# Shaping a helical minibinder against a 2Fe-2S ferredoxin domain

The target is a bacterial 2Fe-2S ferredoxin-type domain-containing protein, and the starting design is an 88-residue helical minibinder.

Target: MLVKSEGTNSQIEVIVDGDSHHFELAENGDTILDAAIAIDADVPFACKGGVCCACKAKVMEGSVKMDVNYALDEDEVEEGYILTCQSHPTSDKVVIDFDEI

Starting design: SSKRKKKRLERYKNLPPLEVVVKDFYDLLELMYKYEGYPEIREILFRFLLLRNAILNSKDEDDVKEMYYASYNSFKRTRIRVLEIINQ

Computed backbone of the complex, before any changes:
Amino acid sequence: MLVKSEGTNSQIEVIVDGDSHHFELAENGDTILDAAIAIDADVPFACKGGVCCACKAKVMEGSVKMDVNYALDEDEVEEGYILTCQSHPTSDKVVIDFDEI
Amino acid sequence: SSKRKKKRLERYKNLPPLEVVVKDFYDLLELMYKYEGYPEIREILFRFLLLRNAILNSKDEDDVKEMYYASYNSFKRTRIRVLEIINQ
């Protein structure tokens, strides 16, 4: 019986300026924002500290968790908005859209 | 590209002029510095200083505008939170 690695990565798609970017990311790894920057996606950000909405995006598929959130209100979170600088995937596939406002 | 950045800025066309947003940002920093003896205010201030540093290090005018505009509602909400902390 094979034991699957607990470090199985999520499949992440990031949409920014109409372009799709794909990468894998573990829940206990980098933030979604940092991972997107690492593969040269032109994603917006500023503080990386959870106090601004420069890195705001909408989850179109899947789920994430945020480390902190000082910038989004309850209604925005309910609508699926996230701070990508604080976000980690919690589902096998996650689609995140920086263009959906 | 500059063209794509300008498209993103259209999302914020109904916000106050940039000068007002910048003034509100620095007013908030000044308020938090005054009350940095409160641990929660010091934590928030530290994170806003990361934002200021990102803005000051940017060489792209449209990026600077977007940083300010994307953060404006956070400035307003944070001012309320700071005043709540001070008044208990």

The design sits mainly on the target's loops. In binder helix 3, Arg47 hydrogen-bonds to the backbone of target Gly49, while Leu51 rests against target Cys47 and Cys52. In helix 4, Ala70, Ser74 and Arg77 bond to the backbone of target Cys53, Val51 and Ala71, respectively. In helix 1, Arg4 forms a salt bridge with target Asp17.

Every structure and binding effect here is computed, not measured. Each step mutates the incumbent, the best design so far, and is judged against it.

## Helices 1 to 3

Step 1. Is E43A/L50V likely to make the binder stickier toward the target? Prediction: no, likely about the same.

In helix 3, Glu43 only grazes target Tyr70, and alanine makes no lasting contact. Position 50 trades target Cys47 for Val51. The binder shifts, gaining contacts around target Pro44 but losing the Arg4 salt bridge and Arg47 backbone bond. These changes may cancel, and the incumbent stays.

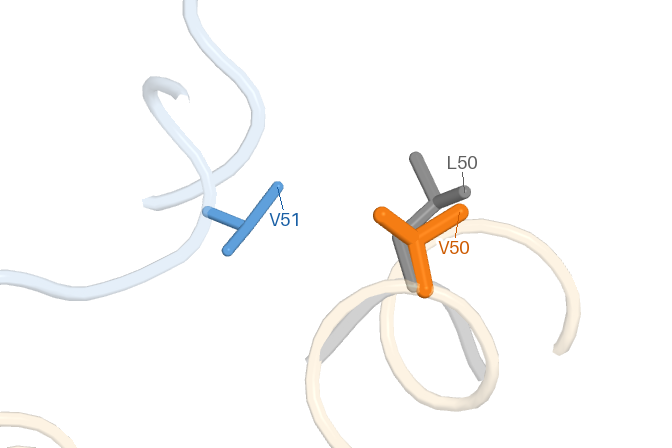
L50V beside target Val51, with the old binder overlaid on the new pose; in close-ups, old side chains are gray, new ones orange and target residues blue. These views use one predicted model apiece and draw its polar contacts as dashes; a bond that most other predictions lack is treated as absent in the text.

Step 2. Does E30D improve, impair or maintain binding? Prediction: it likely maintains it.

Neither acid at this helix 2 position keeps contact with the target, so shortening it presumably matters little. The mutation is not kept.

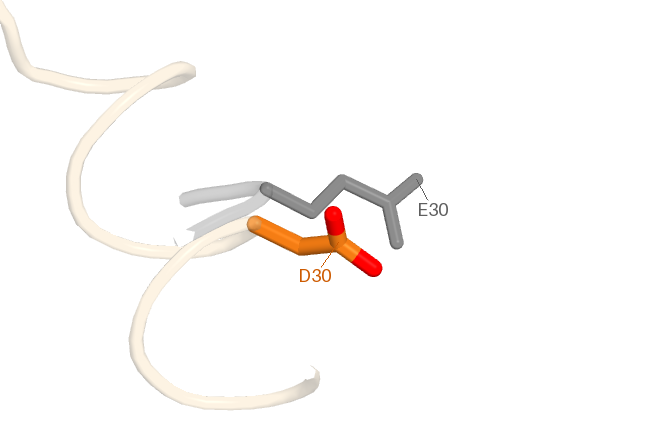
E30D, with no target residue near enough to draw.

Step 3. Could R4K weaken the interaction? Prediction: unlikely; it should stay similar.

Lysine preserves the positive charge and the salt bridge to target Asp17, which probably explains the tie. Arg4 stays.

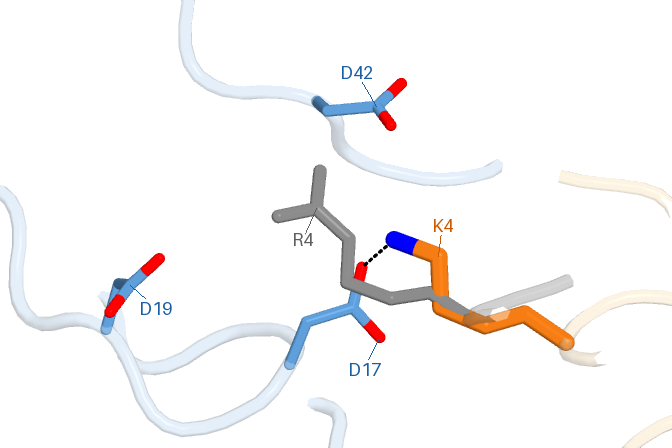
R4K with target Asp17, Asp19 and Asp42.

## Along helix 4

Step 4. Is binding diminished in the E66F/M67E variant? Prediction: no, it is enhanced.

Glu66 has no stable contact, whereas phenylalanine lies against target Pro44 and Ala54, a nonpolar patch suited to an aromatic ring. Position 67 touches target Ala46 as either residue. The ring plausibly helps, but this step cannot divide the credit. Both mutations enter the incumbent.

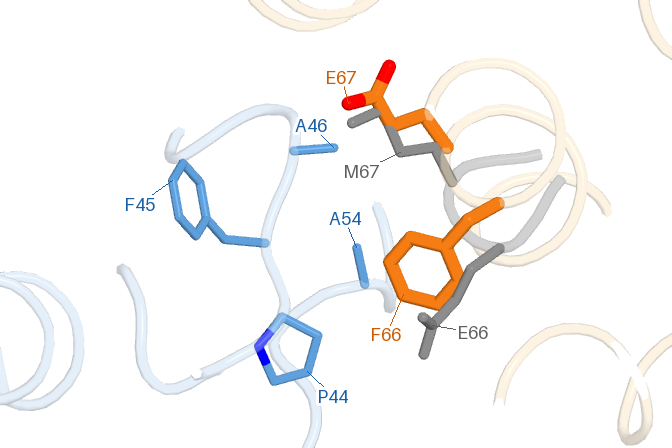
E66F/M67E with target Pro44, Phe45, Ala46 and Ala54.

Step 5. Is E61P likely to make the binder stickier? Prediction: no, likely unchanged.

Proline restricts the backbone, but neither it nor glutamate engages the target from this part of helix 4. The incumbent stands.

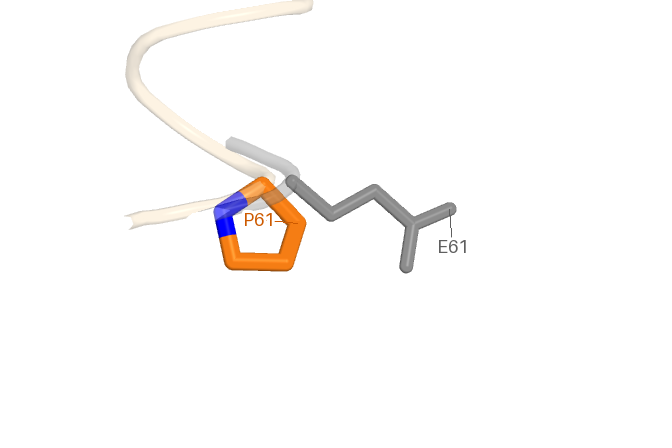
E61P, with no target residue close enough to show.

Step 6. Does E67I/S74A improve, impair or maintain binding? Prediction: it likely maintains it.

Isoleucine keeps the contact with target Ala46. Ala74 lacks serine's hydrogen bond to the backbone of target Val51 and touches target Ala71 instead, while binder Ser71 gains a bond to the backbone of target Cys53. One bond may offset the other. Neither mutation is kept.

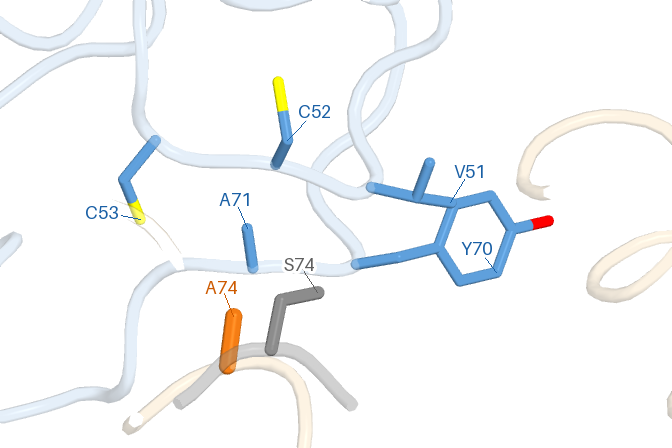
S74A amid target Val51, Cys52, Cys53, Tyr70 and Ala71.

## The acidic patch and the cysteine-rich loop

Step 7. Could R4A/L51V weaken the interaction? Prediction: yes, it likely weakens it greatly.

Ala4 cannot make arginine's salt bridges to target Asp17 and Asp19. At binder position 51, the shorter valine leaves target Cys47 and Cys52 for target Val51. Binder Arg47 also loses hold of target Gly49. Either mutation could be responsible, and both are discarded.

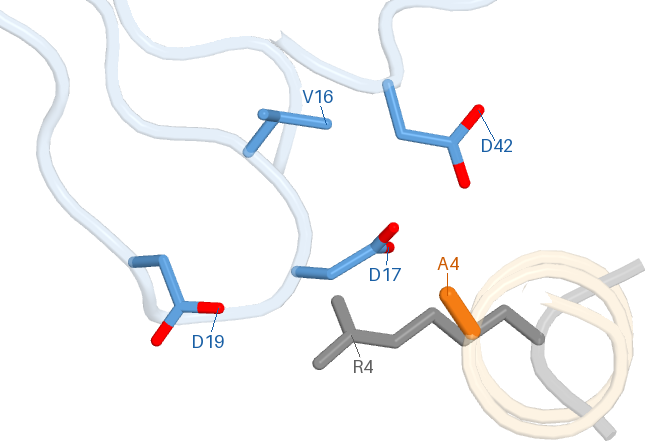
R4A with target Val16, Asp17, Asp19 and Asp42.

Step 8. Is binding diminished in the A54K variant? Prediction: no, it is enhanced.

In helix 3, binder Ala54 reaches only target Ala46, while lysine also reaches Phe45. No salt bridge to the target appears, so the benefit may come from lysine's long hydrocarbon stem covering more of the loop. Lys54 joins the incumbent.

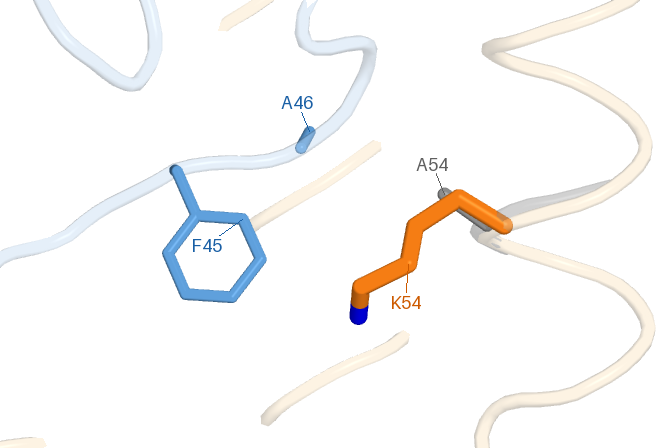
A54K beside target Phe45 and Ala46.

## Where helix 4 meets target Ala71

Step 9. Is S74K likely to make the binder stickier? Prediction: no, likely far less sticky.

Lysine gives up serine's bond to target Val51, bonding instead to the backbone of target Ala71 and forming salt bridges with target Asp73 and Glu76. However, the binder shifts, and its Arg8 and Ile44 lose contacts. Since alanine was tolerated in step 6, bulk is a likelier culprit than the missing hydroxyl. Ser74 stays.

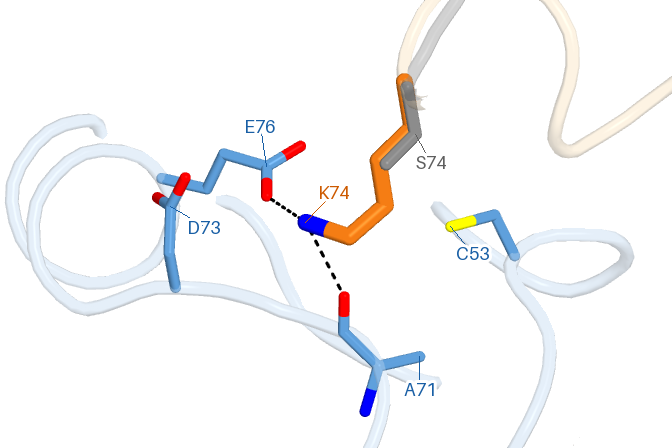
S74K with target Cys53, Ala71, Asp73 and Glu76, the old binder overlaid on the new pose.

Step 10. Does N73R improve, impair or maintain binding? Prediction: it likely improves it.

Binder Asn73 has no consistent partner. Arginine bonds to the backbone of target Ala71 and pairs with target Glu76, which binder Arg77 relinquishes. Lys74 reached these same partners, but position 73 apparently offers access without displacing the binder. Arg73 is carried forward.

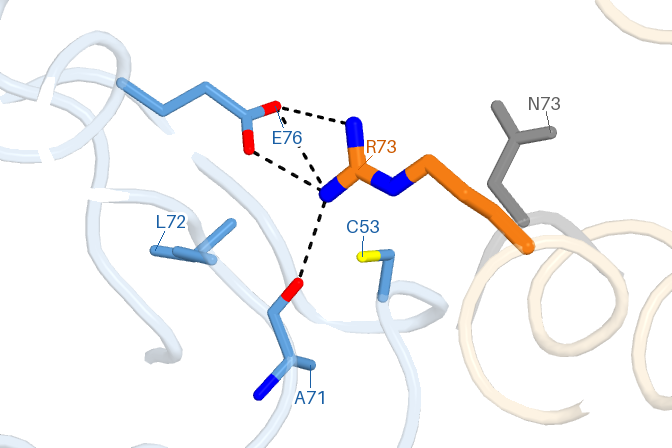
N73R with target Cys53, Ala71, Leu72 and Glu76.

## The center of the interface

Step 11. Could R47V/A70Y weaken the interaction? Prediction: yes, likely by a lot, though the variant has no reliable modelled placement.

In the incumbent, Arg47 bonds to target Gly49 and lies along target Val51, Val68 and Tyr70, while Ala70 bonds backbone to backbone with target Cys53. Valine lacks arginine's reach, and tyrosine could crowd that close approach, but the new contacts are unknown and neither mutation can be singled out. Both are dropped.

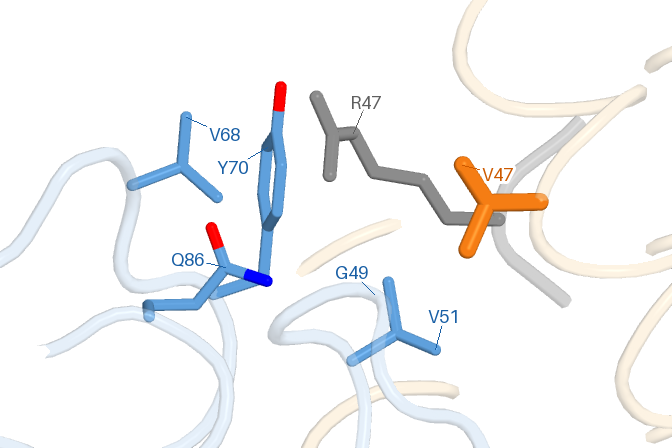
R47V with target Gly49, Val51, Val68, Tyr70 and Gln86.

Step 12. Is binding diminished in the L51I variant? Prediction: yes, sharply.

Leu51 in the incumbent nestles against target Ala46 and Cys47. Isoleucine keeps Cys47 but swaps Ala46 for target Val51, and binder Arg73 loses its backbone bond. The two isomers are equal in size, so shape probably matters: isoleucine, like valine, branches next to the backbone. Leucine stays.

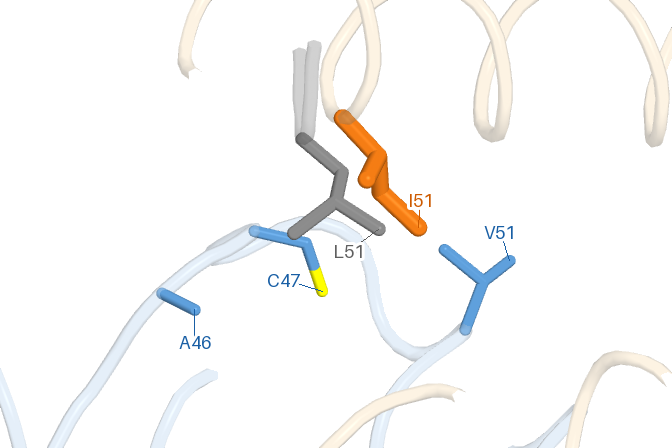
L51I with target Ala46, Cys47 and Val51.

## Helix 1

Step 13. Is R4W/R8W likely to make the binder stickier? Prediction: no, likely much the same.

The arginines supply salt bridges to target Asp17, Asp19 and Asp42. In their place, Trp4 covers target Val16, Asp17, Val43 and Pro44 and forms hydrogen bonds involving the backbone, while Trp8 meets target Ile101. These contacts seem to compensate for the lost charge pairs. The arginines stay.

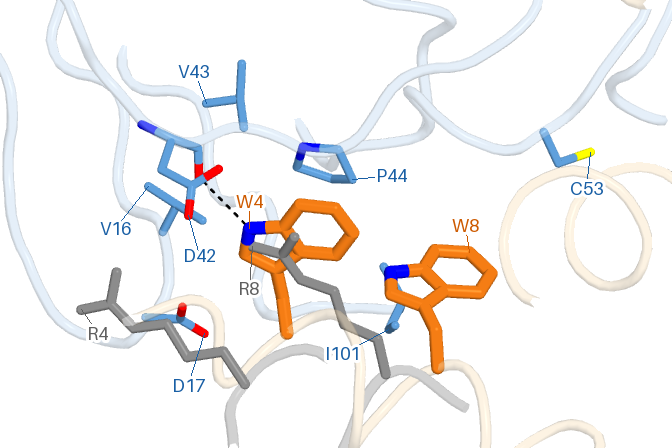
R4W/R8W with target Val16, Asp17, Asp42, Val43, Pro44, Cys53 and Ile101, the old binder overlaid on the new pose.

## Helix 4 against the cysteine-rich loop

Step 14. Does E67M improve, impair or maintain binding? Prediction: it likely impairs it.

Both residues touch target Ala46, so direct contacts do not explain the drop. With methionine restored, binder Lys54 moves from target Phe45 to Cys47. Glutamate may help position this lysine, which was absent when isoleucine was tolerated in step 6. Glu67 stays.

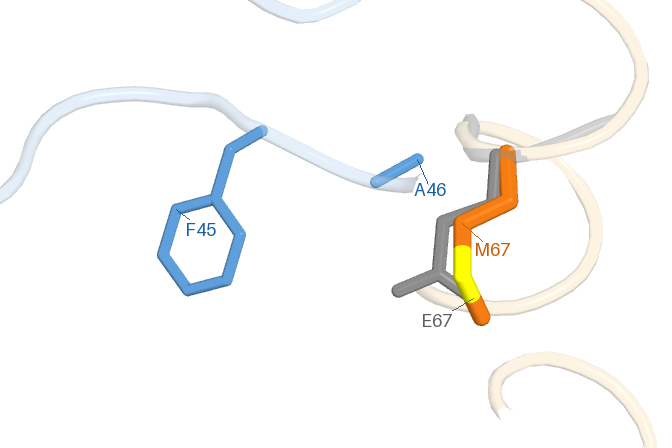
E67M beside target Phe45 and Ala46.

Step 15. Could F66W weaken the interaction? Prediction: yes, it likely does.

Tryptophan retains target Pro44 and Ala54 and adds Phe45, but binder Leu51 loses target Ala46. The larger ring may disturb the fit nearby. Phe66 stays.

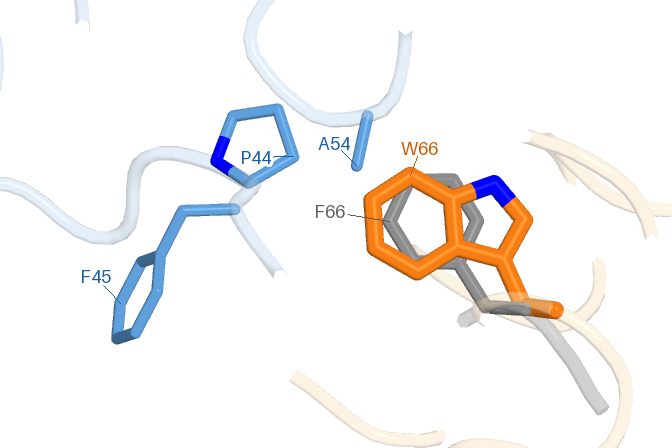
F66W with target Pro44, Phe45 and Ala54.

Step 16. Is binding diminished in the S71V variant? Prediction: yes, greatly.

Binder Ser71 just brushes target Cys52, while valine presses against both Cys52 and Val51. Binder Arg47, Lys54 and Phe66 each lose a contact, although Lys54 gains a hydrogen bond. The extra bulk may wedge the surfaces apart. Serine stays.

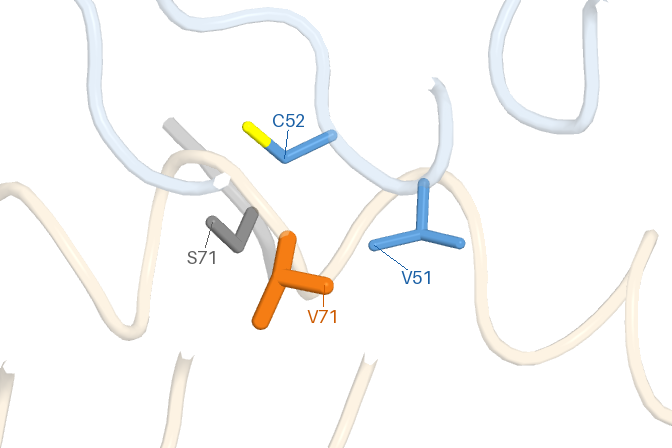
S71V beside target Val51 and Cys52.

Step 17. Is L51F likely to make the binder stickier? Prediction: no, likely far less sticky.

Like leucine, phenylalanine touches target Ala46 and Cys47, but binder Ala70 and Arg73 lose their bonds to the target backbone. The ring may hold helix 4 away, another sign that this site needs leucine's shape. The incumbent stands.

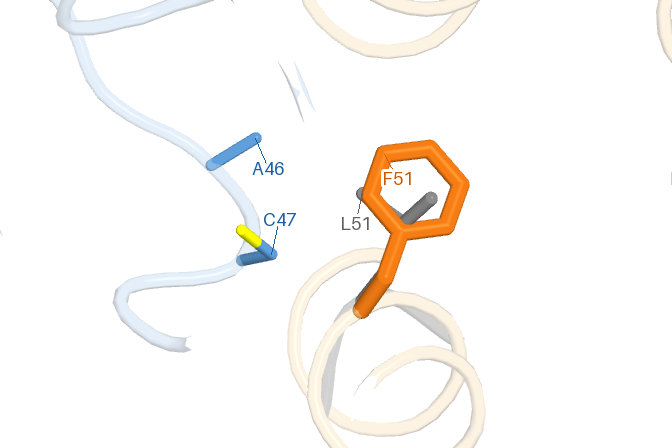
L51F beside target Ala46 and Cys47.

## What this target wants

The best design carries A54K/E66F/M67E/N73R. It is predicted to bind far better than the start, with a confidently modelled interface.

Final design: SSKRKKKRLERYKNLPPLEVVVKDFYDLLELMYKYEGYPEIREILFRFLLLRNKILNSKDEDDVKFEYYASYRSFKRTRIRVLEIINQ

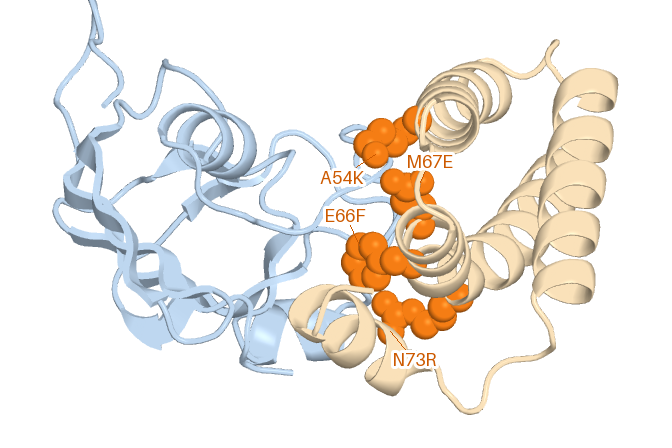
The final complex, with the target pale blue, the binder pale orange and side chains that differ from the start as orange spheres.

The predictions favor a close fit to the target's cysteine-rich loop. That means leucine at binder position 51, against target Ala46 and Cys47, and small residues at binder positions 71 and 74. Binder Arg47 and Ala70 both bond to this loop's backbone and look worth keeping, though they were only changed together.

Around that center, the predictions favor binder Phe66 over target Pro44 and Ala54, Lys54 along target Phe45, and Glu67 beside target Ala46. Arginine at binder position 73 supplies the reach and charge to meet target Ala71 and Glu76. Helix 1 appears more forgiving, accepting either positive side chains or a pair of tryptophans near the target's aspartates.

The changes to avoid are isoleucine, phenylalanine and probably valine at binder position 51, added bulk at 71 or 74, tryptophan at 66, and methionine at 67 alongside Lys54. On this target, a new contact tends to improve predicted binding when it leaves the central fit intact.